Student: The target is an ester cyclase from Rubrobacteraceae: MAEDNKAVVRRWIEAYNDRDMRAEAEARAPGYLAHVPAAPGPLDSEAWSRFVATFGEAFPDLRLTVEEILSEGDMVAARVAFRGTHRGEFQGVPPTGEEVAFSCIEVNRVVGGKVEEHWVGLTGMQSTS

The starting binder is this nanobody: QVQLVESGGGLVQAGGSLRLSCVVSGSIVFAYLMGWYRQAPGKQRELVAAITIKGSTNYVDSVKGRFTISKDNAKKTVYLQMNSLKPEDTADYFCNLKLFFAPGGGVWGQGTQVTVSS

Here is the predicted structure of the unmutated complex.
């Protein structure tokens, strides 16, 4: 293949880690949908961008690490670790200064080198001690 | 799906005490932050107390020294002990769980009414 679908997902995550938000947005297809826990419905590309911006404001040092990744056809599954420090307001709560860590399993459908659909499942919160 | 059920509200005289409970049920229970909010008639909902996963607590100034938030992870329960209650504490009290991937402000309970009579 001209481009590996796992590589598409890795570059999307790297774009976020580099705070290259133009590249992060360009990795998403025009009809992008994200399915996140506890949301009333899927987020379109604009809603996803607003949601991601709240993380950047609250956790300016947030970094994502791909711990496992596999693909089959159009689908890419990854276990991704998130680490950061709560330094800004998040969902109405003032910064606590605490380090946070959590993991997710995400599945992405990648077509034509773009992420078209994204499903997120939380696997648990990690202690930072 | 995650559900929150509050209990322990009621009518109490000023100076009295109540203990609110928030039981979390569902297939996965985890939170970045757990909290109690309140809303008096005609007012915006305000944070009362919050507790982090590591156990650090935060309180609105008006309840410091009187209210205590705590959690029991084994029972999946968050508590709010309310002592020295005042009529201005009268409100609907709501439990909330903040999740990293919950853009609507996390998961909310249905609320429990606290009425403090003078």
């Amino acid at each position: 293949m001209a481009e590996d679908n796992k590589a598409v997902v890795r570059r999307w995550i790297e774009a976020y880690n580099d705070r290259d938000m133009r590249a992060e947005a360009e990795a998403r297809a025009p009809g992008y949908l994200a399915h996140v826990p506890a949301a009333p419905g899927p987020l379109d590309s604009e809603a996803w961008s607003r949601f991601v911006a709240t993380f950047g404001e609250a956790f300016p040092d947030l970094r994502l690490t791909v711990e496992e990744i596999l693909s089959e056809g159009d689908m890419v599954a990854a276990r991704v670790a998130f680490r950061g420090t709560h330094r800004g307001e998040f969902q109405g709560v003032p910064p606590t200064g605490e380090e946070v860590a959590f993991s997710c399993i995400e599945v992405n459908r990648v077509v034509g080198g773009k992420v078209e659909e994204h499903w997120v499942g939380l696997t648990g919160m990690q202690s930072t001690s | 799906q995650v559900q929150l059920v509050e209990s322990g509200g009621g009518l109490v005289q000023a100076g009295g005490s109540l203990r609110l409970s928030c039981v979390v049920s569902g297939s996965i229970v985890f939170a970045y932050l757990m909290g109690w909010y309140r809303q008096a008639p005609g007012k915006q909902r305000e944070l009362v107390a919050a507790i982090t996963i590591k156990g650090s607590t935060n309180y609105v100034d008006s309840v410091k020294g009187r209210f205590t938030i705590s959690k029991d992870n084994a029972k999946k329960t968050v508590y709010l002990q309310m002592n020295s209650l005042k009529p201005e504490d009268t409100a609907d009290y709501f439990c909330n769980l903040k999740l990293f991937f919950a853009p609507g402000g996390g998961v909310w309970g249905q609320g429990t009414q606290v009425t403090v009579s003078s």

Every structure and effect discussed here comes from a computed prediction rather than a measurement.

The first round, numbering sequentially along each chain, changes the binder's I to V at position 28, Y to N at position 32 and I to D at position 53. None has reliable starting contacts. In which direction does this push binding?

Tutor: Downward, in the prediction, so the starting design stays. Neither version is placed confidently on the target, so contacts cannot explain why.

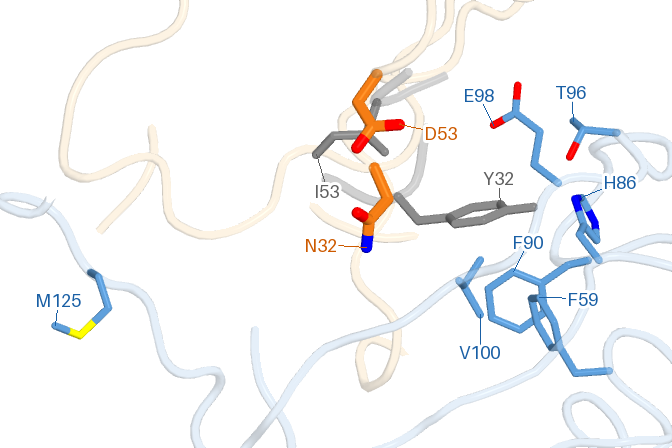
Y to N at position 32 and I to D at position 53 (old side chains gray, new orange), with target H86, F90 and M125 (blue). These views use one predicted model apiece and draw its polar contacts as dashes; the description keeps to bonds found in a majority of the models.

Student: With only I to F at position 53, in CDR2, is the variant a weaker or stronger partner?

Tutor: Stronger, the prediction suggests, making it the best design so far. The binder now has a defined pose, with F53 against target M125. A broad aromatic ring probably suits that flexible, nonpolar methionine.

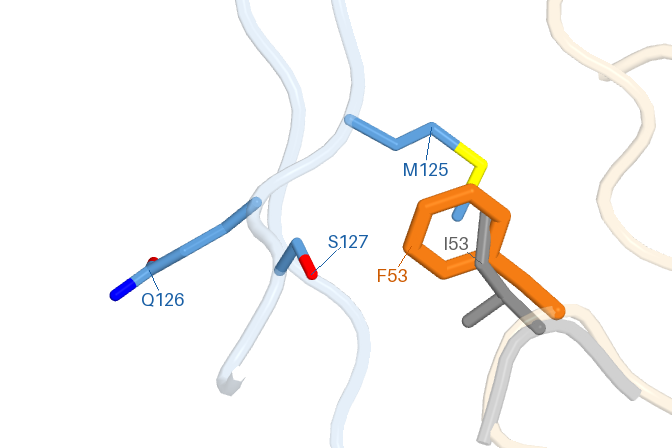
I to F at position 53, with target M125, Q126 and S127.

Student: In CDR3, F100 touches target F55, F59, V100, F102 and M125. Does F to Q at position 100 strengthen the binder's hold?

Tutor: No, predicted binding gets weaker, so F100 stays. The pose becomes uncertain, plausibly because a polar amide is a poor match for that greasy patch.

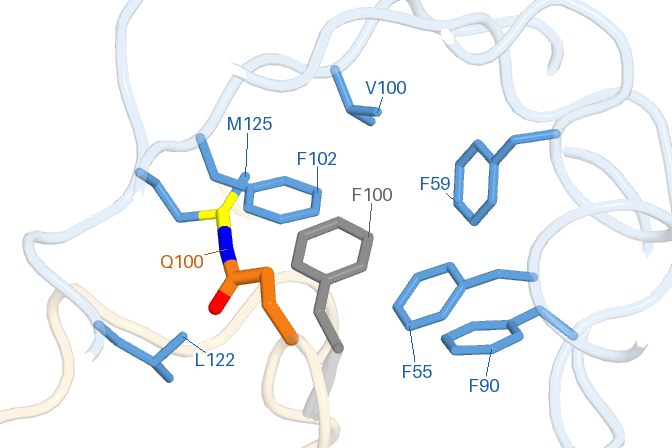
F to Q at position 100, with target F55, F59 and F102.

Student: Next come Y to W at position 32, F to L at position 53 and P to R at position 103. Y32 touches target F59, H86, F90 and V100, hydrogen-bonding to H86 and T96. F53 meets target M125, and P103 meets target V36, A39, L43 and F51. Is binding lower or higher afterward?

Tutor: Neither; predicted binding is essentially the same, and none is kept. W32 lies against target H86, F90, Q91 and V93, hydrogen-bonding to Q91. L53 retains target M125, while R103 retains only target A39 and L43. A few contacts disappear elsewhere, so gains and losses may cancel.

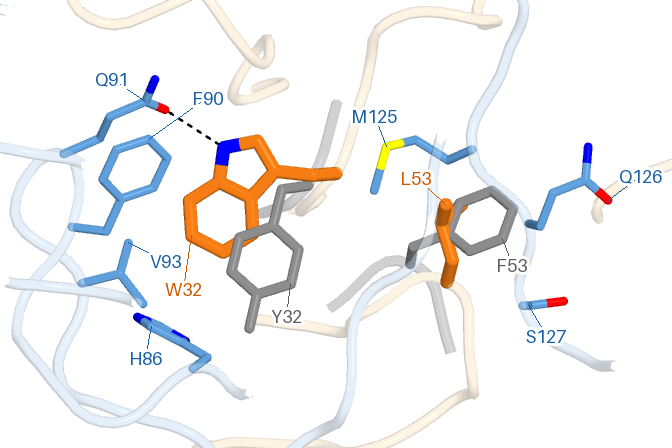
Y to W at position 32 and F to L at position 53, with target F90, Q91 and M125.

Student: F53 and F100 both touch target M125, the latter within that greasy patch. With F to H at position 53 and F to R at position 100, would the binder lose grip?

Tutor: Yes, its predicted grip loosens greatly, and both are dropped. No reliable pose remains. Burying arginine's charge is a likely cost, though histidine may contribute.

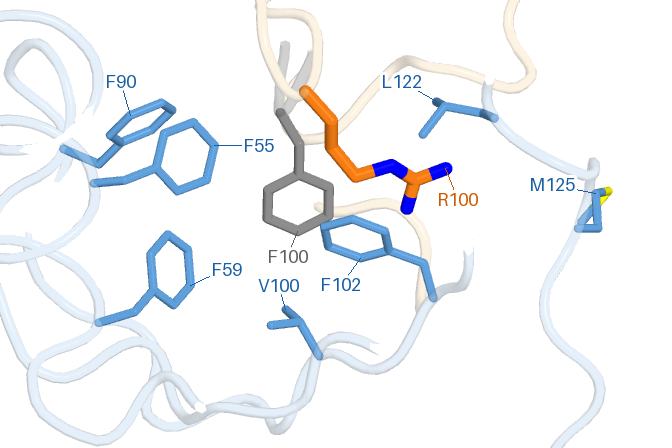
F to R at position 100, with target F55, F102 and M125.

Student: L33 touches target V93, F100 fills the patch, and G105 grazes target Q91. True or false: L to Y at position 33, F to P at position 100 and G to A at position 105 would cost some binding.

Tutor: False; it gains predicted binding, and all three carry forward. Y33 reaches target V93 and T96, P100 rests on target F102, L122 and M125, and A105 still grazes target Q91. Y32 trades its hydrogen bond with target H86 for one with F90's backbone. Proline may stiffen the loop while staying nonpolar, but its effect is not isolated.

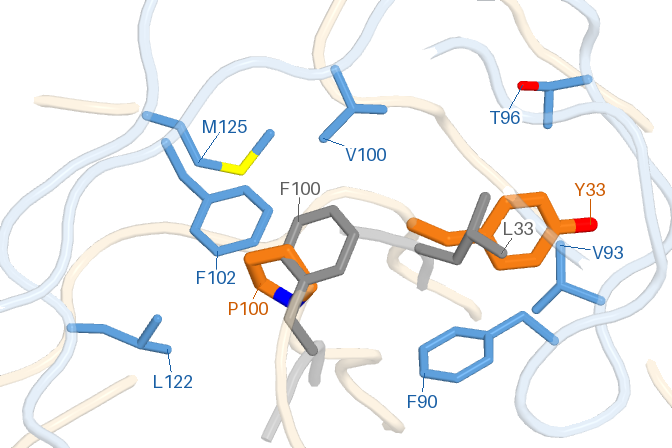
F to P at position 100 and L to Y at position 33, with target V93, T96 and F102.

Student: P103 touches target V36, A39 and F51, while G106 brushes target Q91. Which way do P to Q at position 103 and G to R at position 106 push binding?

Tutor: Sharply downward, as modelled, so neither stays. The binder's placement becomes unclear. Replacing both proline and glycine may disturb the shape of CDR3.

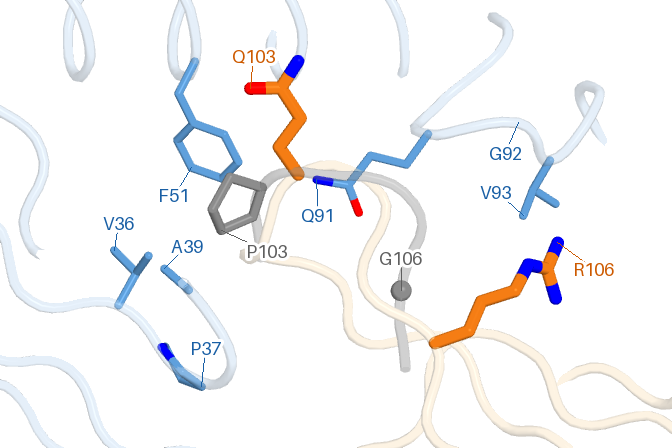
P to Q at position 103 and G to R at position 106, with target A39, F51 and Q91.

Student: V29 has no lasting contact, while F101 touches target W48, F51, F55, F82, F102 and V120. Do V to N at position 29 and F to L at position 101 make a weaker or stronger partner?

Tutor: Stronger, by prediction, and both are kept. N29 forms a backbone-to-backbone hydrogen bond with target M125, and L101 nestles among target P37, F55, F82, F102 and C104. Either the new bond or an easier fit for the smaller leucine could be responsible.

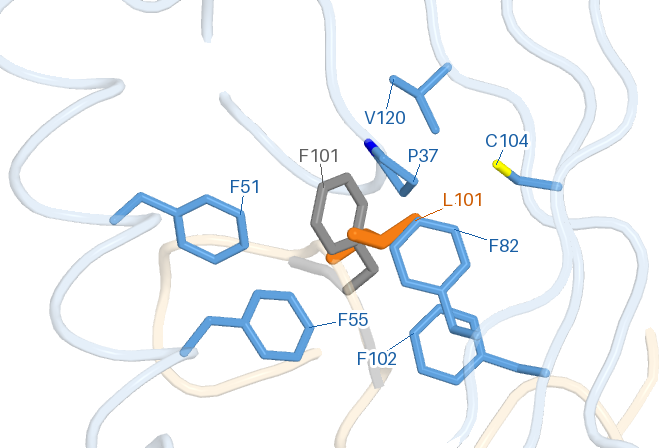
F to L at position 101, with target P37, F55 and C104.

Student: F30 lies along target L122, T123 and G124, T52 hydrogen-bonds to target E98, and P100 touches target F102, L122 and M125. Do F to W at position 30, T to F at position 52 and P to A at position 100 strengthen the hold?

Tutor: No, computed binding gets much weaker, and all are discarded. Without a dependable pose, crowding, the lost hydroxyl and a floppier loop are all possible causes.

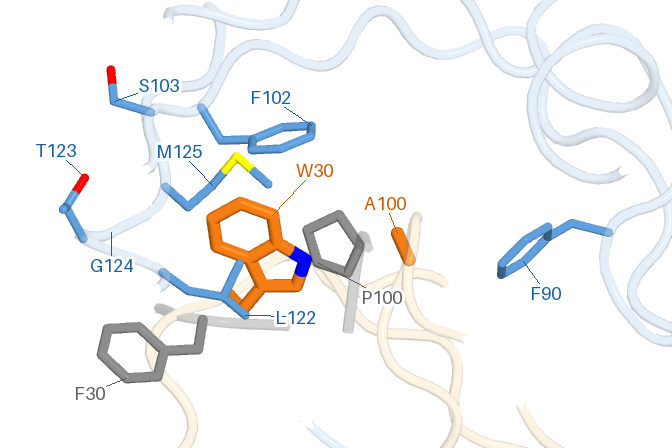
F to W at position 30 and P to A at position 100, with target F102, L122 and T123.

Student: Y32 touches target F90 and M125, hydrogen-bonding to Q91 and F90's backbone. A102's backbone also bonds to target Q91. Is binding lower or higher after Y to I at position 32 and A to L at position 102?

Tutor: Much lower in the prediction, so neither is kept. I32 touches target F59, F90 and M125 but loses both hydrogen bonds, a likely cost. L102 keeps its bond and adds target A38, while P103 loses target A39.

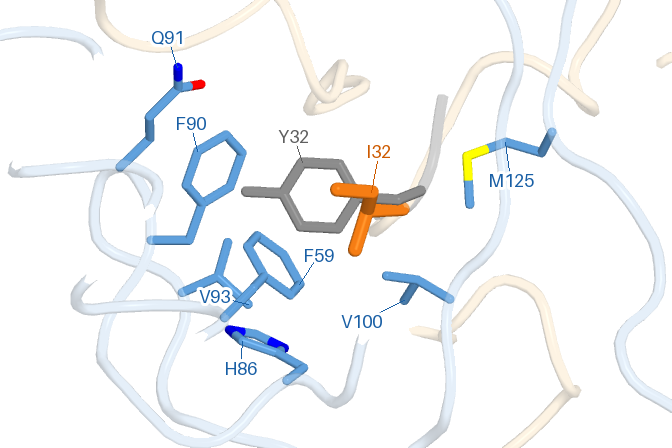
Y to I at position 32, with target F59, F90 and Q91.

Student: L99, A102 and G104 all hydrogen-bond to target Q91 through their backbones. With L to E at position 99, A to G at position 102 and G to D at position 104, would the binder lose grip?

Tutor: No, its grip is expected to tighten, and this becomes the best design so far. E99 and G102 keep their bonds, while D104 leans against target Q91. L101 leaves target F82 and F102, gaining V120 and a backbone bond with A38. The benefit may come from the loop resettling, since neither acid forms a salt bridge with the target.

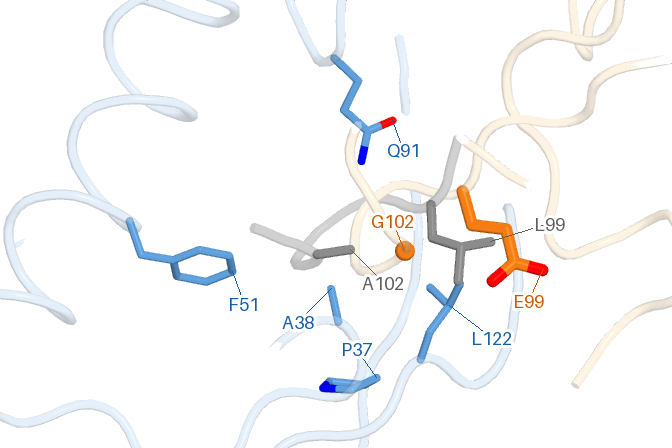
A to G at position 102 and L to E at position 99, with target A38 and Q91.

Student: F53 covers target M125 and Q126, while K98 touches target V93 and bonds to Q91's backbone. True or false: F to G at position 53 and K to R at position 98 would cost some binding.

Tutor: True, much predicted binding is lost, and both are rejected. R98 reproduces lysine's contacts, but G53 merely skims target E98, and N29 and F30 lose contacts with target L122, T123 and M125. The missing ring seems the likelier cause.

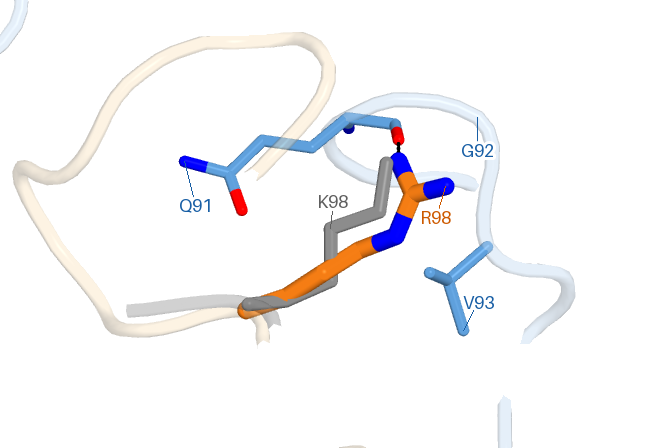
K to R at position 98, with target Q91 and V93.

Student: A31 lightly contacts target M125. L101 touches target P37, F55, V120 and L122, with a backbone bond to A38. In which direction do A to P at position 31 and L to I at position 101 push binding?

Tutor: Steeply downward, as computed, so neither stays. The pose is unresolved. Proline may distort CDR1, or isoleucine's branch near the backbone may fit the pocket poorly.

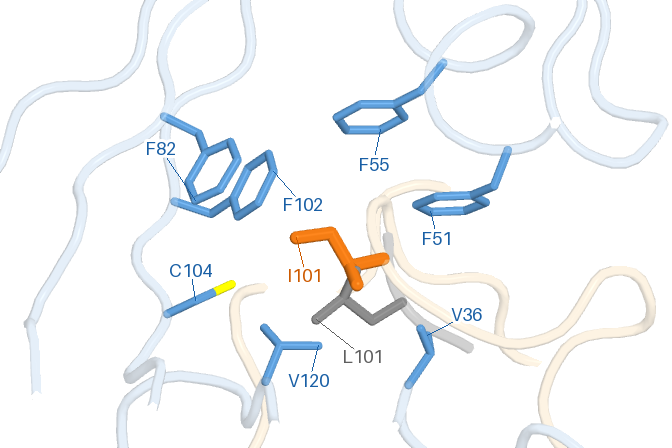
L to I at position 101, with target F55, F102 and V120.

Student: F30 rests on target L122 and T123, and K54 just reaches target E98, E99 and T128. Do F to M at position 30 and K to Y at position 54 make a weaker or stronger partner?

Tutor: Far weaker, the prediction suggests, and both are dropped. No trustworthy pose emerges. Losing a flat ring, or a positive charge near two glutamates, could matter.

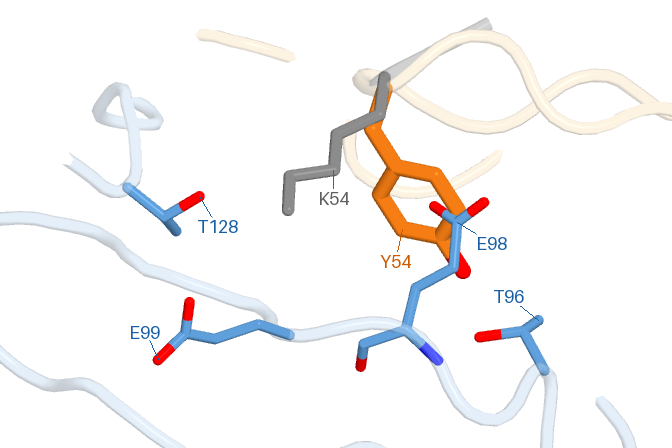
K to Y at position 54, laid onto the earlier design's pose, with target E98, E99 and T128.

Student: G26 has no consistent contact. Y32 touches target F90, Q91, V93 and M125, hydrogen-bonding to the first two. Do G to F at position 26 and Y to W at position 32 strengthen the hold?

Tutor: Yes, they strengthen predicted binding, and both stay. W32 spans target H86, F90, V93, V100 and M125 and still bonds to Q91, which also gains a bond from binder P100's backbone. F26 finds no steady partner, so the broader ring at 32 is the likelier contributor. Tryptophan's earlier neutral result comes with different accompanying mutations.

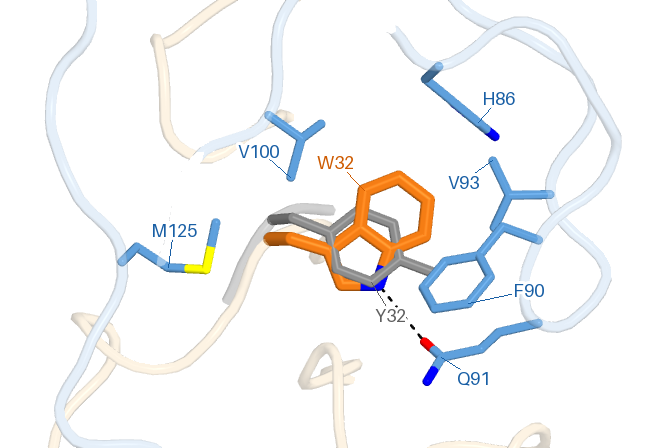
Y to W at position 32, with target H86, F90 and Q91.

Student: W32 has those contacts, and K98 touches target Q91 and V93. Is binding lower or higher after W to V at position 32 and K to Y at position 98?

Tutor: Much lower, as modelled, so neither is kept. The placement turns uncertain. Valine probably cannot cover the same surface, and tyrosine may lose lysine's bond to the target backbone.

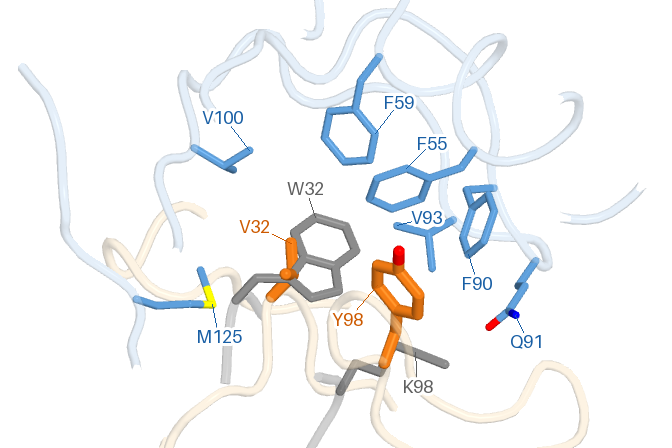
W to V at position 32 and K to Y at position 98, with target F90, Q91 and V93.

Student: Which design is best overall?

Tutor: The one from round fifteen, with a confident interface and far better predicted binding than the start: QVQLVESGGGLVQAGGSLRLSCVVSFSINFAWYMGWYRQAPGKQRELVAAITFKGSTNYVDSVKGRFTISKDNAKKTVYLQMNSLKPEDTADYFCNLKEPLGPDAGVWGQGTQVTVSS

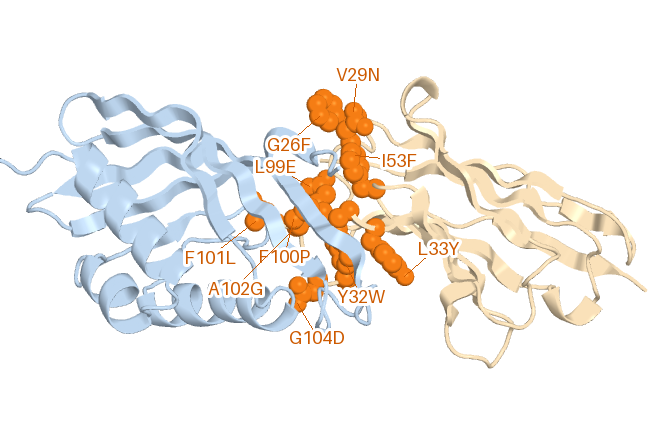
The final complex, with the target pale blue, the binder pale orange and side chains that differ from the start as orange spheres.

Student: What does this target want from a binder?

Tutor: The predictions favor nonpolar packing supported by hydrogen bonds, though most mutations come in groups, so individual preferences are inferred. At binder position 32, they favor a large aromatic that can hydrogen-bond to target Q91. Phenylalanines at 30 and 53 suit the target stretch from L122 to Q126, and proline at 100 with leucine at 101 suits the hydrophobic pocket. Small hydroxyl side chains at 52 and 56 bond to target E98, while binder K98 and the CDR3 backbone hold target Q91.

They disfavor polar or charged residues at binder position 100, smaller nonaromatic ones at 32, and glycine or polar replacements at 53.